Client: How does a binder cover exposed hydrophobic side chains while accommodating the charges around them? That is the problem at this site on a putative bacterial gamma-glutamylcyclotransferase.

The target: MELLFVYGTLQDPAVQQRLIGRIVTGTPDTLEGFFKSSMSMSEGIYPLVIPRHGHEVNGLVLEITLEELLAMDVYETSAYRRVRVPLRSGRETWVYA

The starting minibinder: MSERERRFGEALISLYRLAVRAVKGDEEAEERKYRLKAEIHREFADDPDMVRRLKLYMLDVLKEAMKRGVDPEEALREYERAMRRFLSR

The two are predicted to dock like this:
Amino acid sequence: MELLFVYGTLQDPAVQQRLIGRIVTGTPDTLEGFFKSSMSMSEGIYPLVIPRHGHEVNGLVLEITLEELLAMDVYETSAYRRVRVPLRSGRETWVYA
Amino acid sequence: MSERERRFGEALISLYRLAVRAVKGDEEAEERKYRLKAEIHREFADDPDMVRRLKLYMLDVLKEAMKRGVDPEEALREYERAMRRFLSR
């Protein structure tokens, strides 16, 4: 199982059902040292987190399978990279940033 | 199916193959994955409906494979076969 920190539309159970194929109960957590911004692309406006000292982003940690994570790697827009980060809780998770 | 749709569908297959290799520790595949994602964006972002439709088709195929408990390599082969049949319609 993999841990994924989500701060955009994947927090919505309806989006989880559509993209992952199941609703994933998430647990609240916080990404410190980042600022939640947005980015315009041809497909629409997407949330993005940018390193910024003194800021934080609230979100959810989802427990997903490796296969689900691989499918998300292909689905996500080219603007994101998947990186490993520590959260306020002390958990290490993946994040698209 | 248009030639452009076929090219994009093939690019998605290549991208998923790189993702499977990358998760197994292939650092070169990880970097190629991001380069290919950027190339795909530059070429196909002007047709967001096609991009979304084929990506959602990919997710549908992969979700079905995951219900059967197949490993990532088998899921890749199933996706490749399914997508190529889809693109030939």

Consultant: All structures and outcomes here are computed, so experiments might show something different. Each step modifies the incumbent, the best design so far.

Client: Start with binder Glu31 to Asp, Met58 to Ile and Lys63 to Phe. Glu31 pairs with target Arg81, Met58 covers Val74 and Tyr75, and Lys63 hydrogen-bonds to Arg18's backbone while touching Ile20 and Gly21. Claim: this variant binds better. Agree or disagree?

Consultant: Disagree; predicted binding is far worse. No reliable bound arrangement emerges, so contacts cannot single out a culprit.

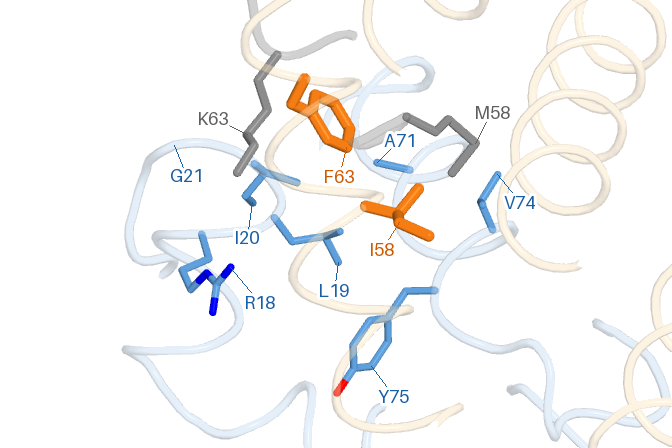
Lys63 to Phe and Met58 to Ile, with old side chains gray, new ones orange, and target residues including Arg18, Val74 and Tyr75 blue. In every panel, a dashed line is a polar contact in that particular model; the discussion ignores those that don't recur across predictions.

Client: Binder Arg52 sits near target Arg18, another positive charge. With Arg52 to Trp, is the complex more or less stable?

Consultant: Less stable, as modelled. Trp52 meets target Tyr75, but binder Leu15 and Tyr16 lose target Val74, and Pro48 loses Glu43. The bulky ring may shift the binder.

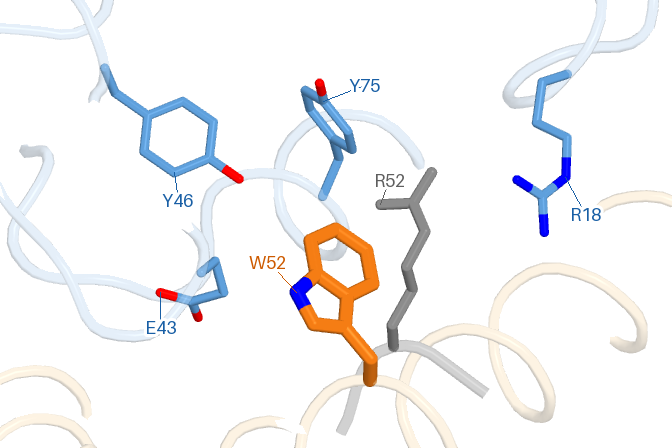
Arg52 to Trp near target Arg18 and Tyr75.

Client: Next come Leu15 to Ala, Val51 to Met and Lys63 to Gln. Leu15 touches target Val74, Val51 has no steady partner, and Lys63 bonds to Arg18's backbone. Does it bind more or less avidly?

Consultant: More avidly, the predictions suggest, making this the incumbent. Ala15 retains target Val74, Met51 reaches Glu43, and Gln63 hydrogen-bonds to Leu19's backbone. Methionine's reach or glutamine's neutral amide could help, but neither is isolated.

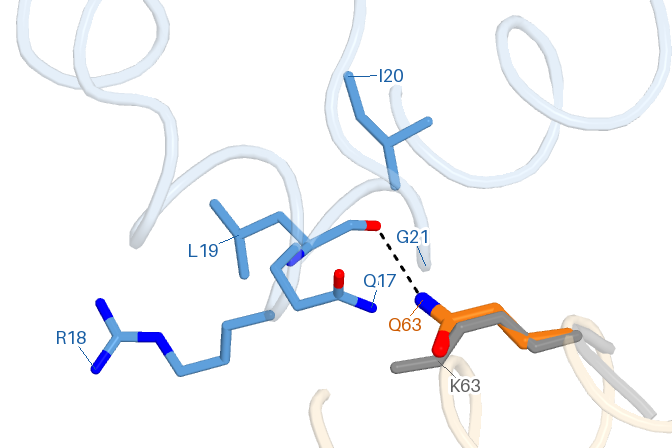
Lys63 to Gln beside target Arg18, Leu19 and Ile20.

Client: Binder His41 rests against target Met41, and Met51 against Glu43. Could His41 to Arg with Met51 to Val cost some grip?

Consultant: Yes, the predicted grip loosens. Arg41 adds a hydrogen bond to target Ser78, but Val51 loses Glu43, and bonds to target Arg82 and Ser42 disappear. That fits a useful Met51, though arginine may share the blame.

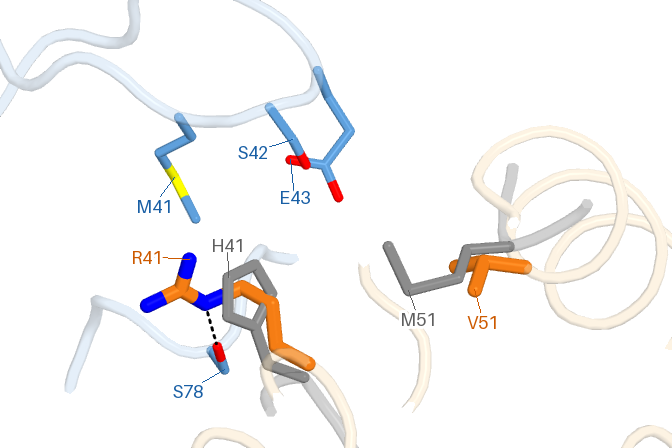
His41 to Arg and Met51 to Val near target Met41, Glu43 and Ser78.

Client: In the binder's loops, Ala45 bonds through its backbone to target Ser42, while Arg89 has no lasting contact. Does Ala45 to Gly with Arg89 to Gln hurt or help?

Consultant: It helps predicted binding, and both swaps stay. Gly45 keeps the bond, Gln89 remains unengaged, and binder Arg52 gains a hydrogen bond to target Tyr75. Glycine's flexibility may ease the fit, though credit cannot be divided.

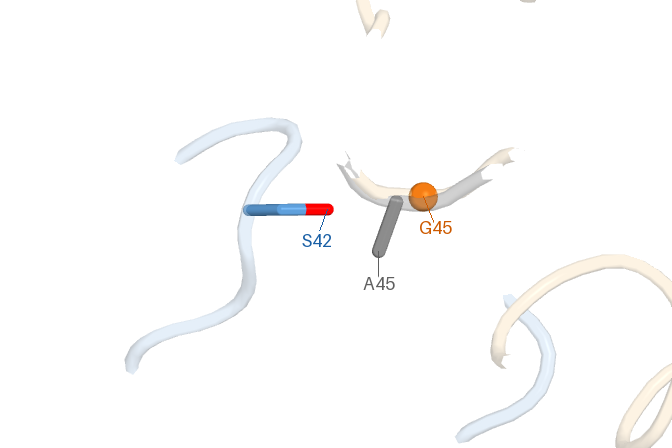
Ala45 to Gly beside target Ser42.

Client: Now Ala15 to Glu and Leu59 to Val. Ala15 touches target Val74; Leu59 nestles among Leu19, Ala71, Met72 and Tyr75. Claim: this beats the incumbent. Agree or disagree?

Consultant: Disagree; it is predicted to bind worse. Glu15 still touches Val74, but Val59 keeps only Leu19. Valine probably underfills that hollow, and a charge beside hydrophobic Val74 may also cost something.

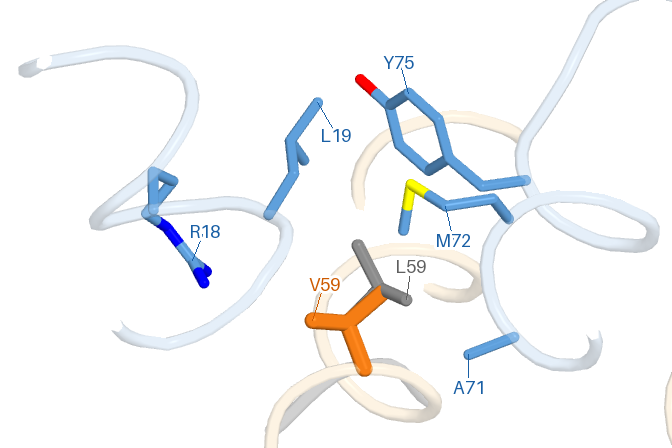
Leu59 to Val among target Leu19, Ala71, Met72 and Tyr75.

Client: Val23, in the binder's first helix, contacts target Leu66 and Leu70. Would Val23 to Ser make the complex more or less stable?

Consultant: More stable in the prediction, so it joins the incumbent. Ser23 touches the same leucines, leaving the gain unexplained by contacts.

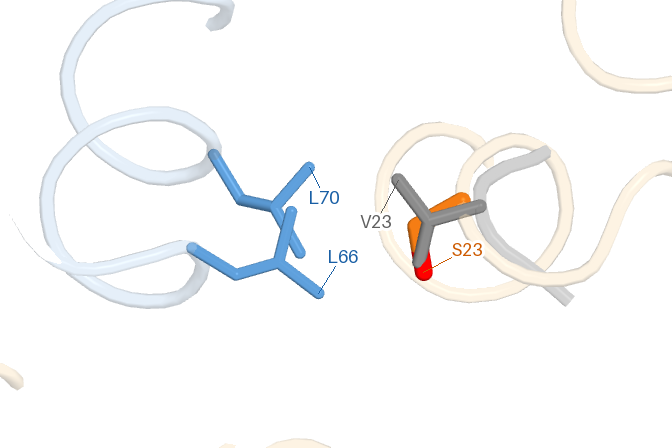
Val23 to Ser beside target Leu66 and Leu70.

Client: Binder Tyr16 lies against target Leu70 and Val74; Asp49 lacks a steady partner. After Tyr16 to Phe and Asp49 to Glu, is binding more or less avid?

Consultant: Far less avid, as computed. Phe16 keeps both partners, but elsewhere the binder gains target Thr77 and loses contacts with Ser78, Glu43 and Ala71. It seems to settle differently, and either swap could be responsible.

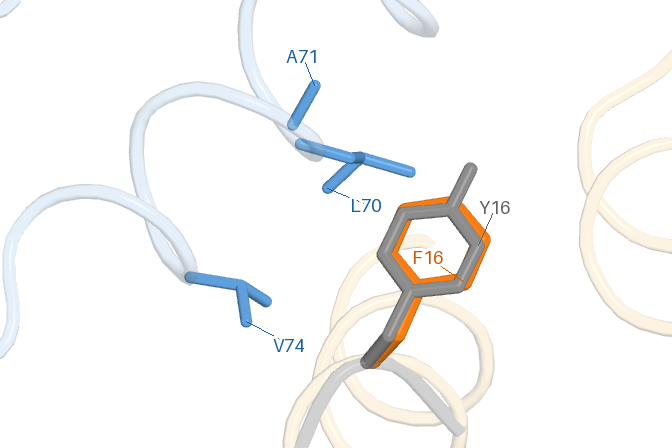
Tyr16 to Phe near target Leu70, Ala71 and Val74.

Client: Glu31, in the binder's second helix, forms a salt bridge with target Arg81. Could Glu31 to Asn cost some grip?

Consultant: Yes, the modelled grip loosens. Asn31 finds no steady partner, and the same drift toward target Thr77 appears. Shorter and neutral, asparagine cannot form the bridge, which probably helps position the binder.

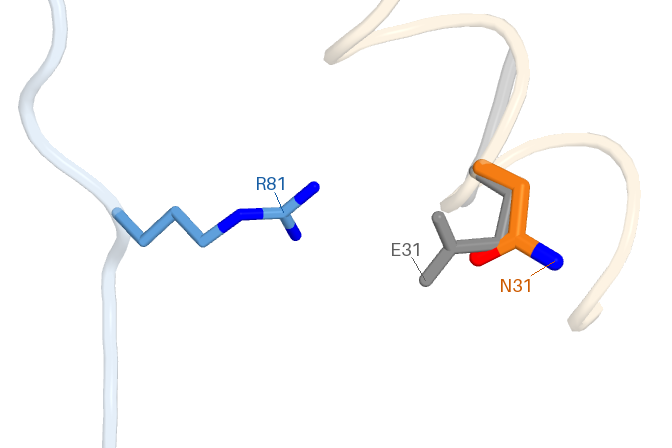
Glu31 to Asn near target Arg81.

Client: Binder His41 touches target Met41, and Pro72 touches Glu67. Say whether His41 to Glu with Pro72 to Leu hurts or helps.

Consultant: Neither, by prediction, so the incumbent stays. Glu41 keeps Met41 and hydrogen-bonds to target Ser42, but approaches negative Glu43; those effects may cancel. Leu72 adds contact with target Leu70.

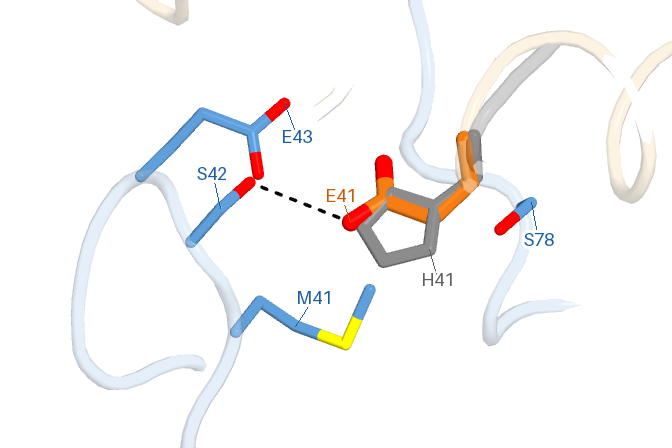
His41 to Glu near target Met41, Ser42 and Glu43.

Client: Now pair His41 to Glu with Ala22 to Gly, where alanine has no regular target contact. Claim: this binds better. Agree or disagree?

Consultant: Disagree; expected binding is about equal, and neither swap is kept. Gly22 stays unengaged, while Glu41 repeats its apparent trade of hydrogen bonding against repulsion.

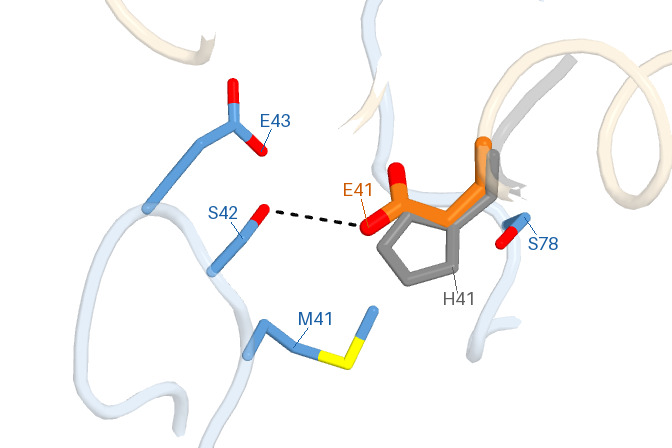
His41 to Glu beside target Ser42, Glu43 and Ser78.

Client: Binder Val20 grazes target Leu70, and Lys33 pairs with Asp73 near positive Arg82. With Val20 to Ile and Lys33 to Tyr, is the complex more or less stable?

Consultant: Less stable, as modelled. Ile20 remains marginal. Tyr33 bonds to the backbone of target Asp73 and Val74, while binder Leu59 loses Met72. The new bonds may not repay the lost salt bridge.

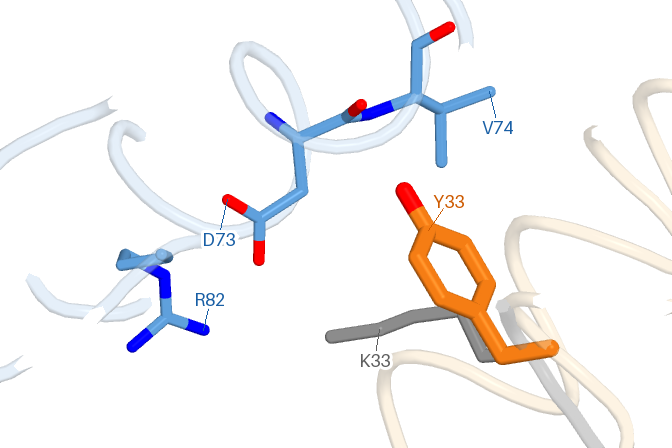
Lys33 to Tyr near target Asp73, Val74 and Arg82.

Client: Pro72, in the binder's fourth helix, meets target Glu67. After Pro72 to Leu alone, does it bind more or less avidly?

Consultant: Apparently neither; predicted binding looks unchanged, and proline stays. Leucine again adds target Leu70, so extra packing here seems worth little.

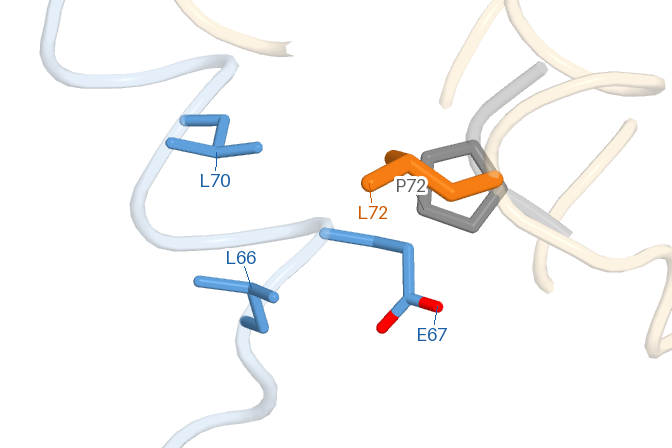
Pro72 to Leu near target Glu67 and Leu70.

Client: Consider Pro48 to Val, Arg52 to Lys and Leu59 to Ser. Pro48 touches target Ser42 and Glu43, Arg52 bonds to Tyr75, and Leu59 fills its hydrophobic hollow. Could these cost some grip?

Consultant: Yes, the predicted grip loosens greatly, with no dependable placement of the binder. Small, polar serine probably suits the hollow poorly, echoing the valine variant, but the other swaps may contribute.

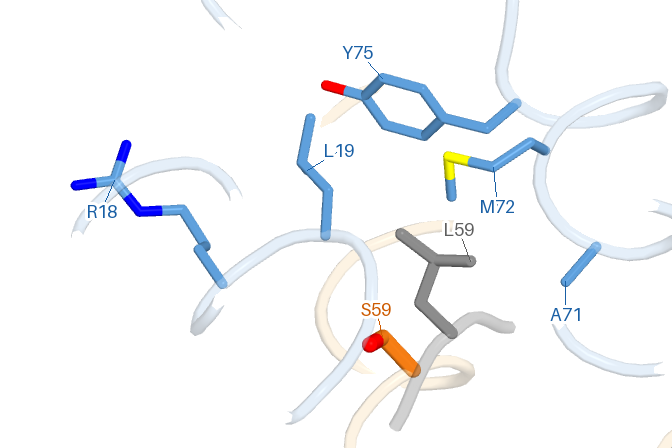
Leu59 to Ser, overlaid on the incumbent's pose, among target Leu19, Ala71, Met72 and Tyr75.

Client: Binder Leu12 brushes target Val74, Met58 covers Val74 and Tyr75, and Gln63 bonds to Leu19's backbone. Do Leu12 to Lys, Met58 to Leu and Gln63 to Ser hurt or help?

Consultant: They hurt predicted binding badly. Lys12 bonds to Val74's backbone, but Leu58 hardly reaches Val74, and Ser63 loses the hydrogen bond. Shorter reach at both positions is a plausible cause.

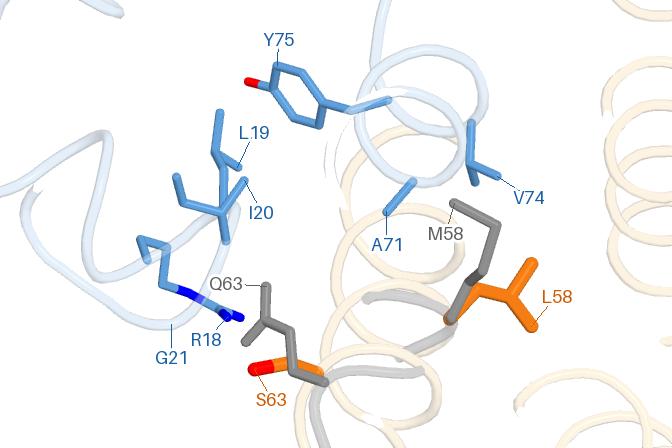
Gln63 to Ser and Met58 to Leu near target Leu19, Ile20, Val74 and Tyr75.

Client: Take Arg52 to Glu and Gln63 to Asp, replacing the residues bonded to target Tyr75 and Leu19. Claim: this binds better. Agree or disagree?

Consultant: Disagree; computed binding is far worse. Glu52 still bonds to Tyr75, but Asp63 only skims target Ile20 and Gly21, and binder Met51 loses Glu43. Aspartate is short and cannot donate glutamine's hydrogen bond, which may explain part of the drop.

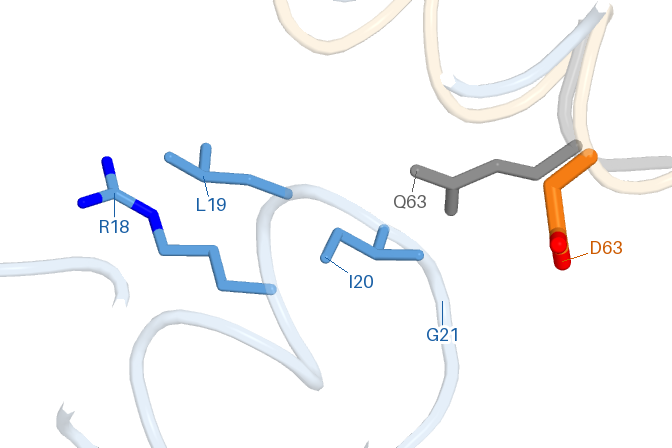
Gln63 to Asp beside target Leu19, Ile20 and Gly21.

Client: Which design comes out best overall?

Consultant: The incumbent carrying Leu15 to Ala, Val23 to Ser, Ala45 to Gly, Val51 to Met, Lys63 to Gln and Arg89 to Gln. It is predicted to bind far better than the start, with a confidently modelled interface.

Its sequence: MSERERRFGEALISAYRLAVRASKGDEEAEERKYRLKAEIHREFGDDPDMMRRLKLYMLDVLQEAMKRGVDPEEALREYERAMRRFLSQ

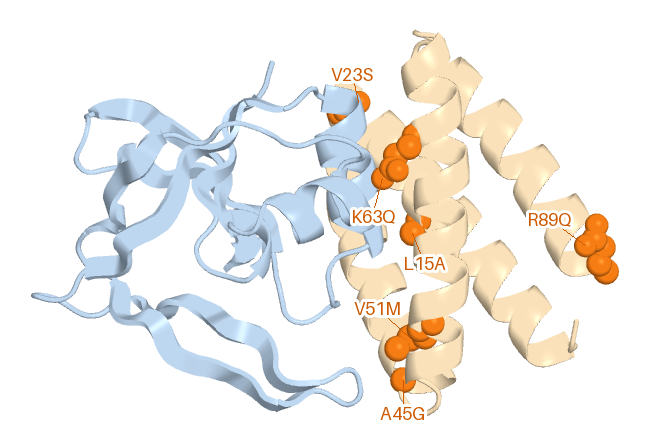
The final complex, with the target pale blue, the binder pale orange and side chains changed from the start as orange spheres.

Client: What does this target want from a binder?

Consultant: The predictions favor a hydrophobic center on the binder's third helix: Leu59 among target Leu19, Ala71, Met72 and Tyr75, and Met58 over Val74 and Tyr75, with binder Tyr16 alongside. Around it, they favor an acid at binder position 31 for target Arg81, lysine at 33 for Asp73, and a long hydrogen-bond donor at 63 for the backbone around Leu19. Serine is preferred to valine at 23, while Met51 and Gly45 arrive in favorable combinations. Position 72 tolerates leucine, and 41 glutamate.

They disfavor tryptophan at 52 and asparagine at 31. Shortening 58, 59 or 63 also looks risky, as does phenylalanine at 16 or 63, though that evidence comes from combined swaps.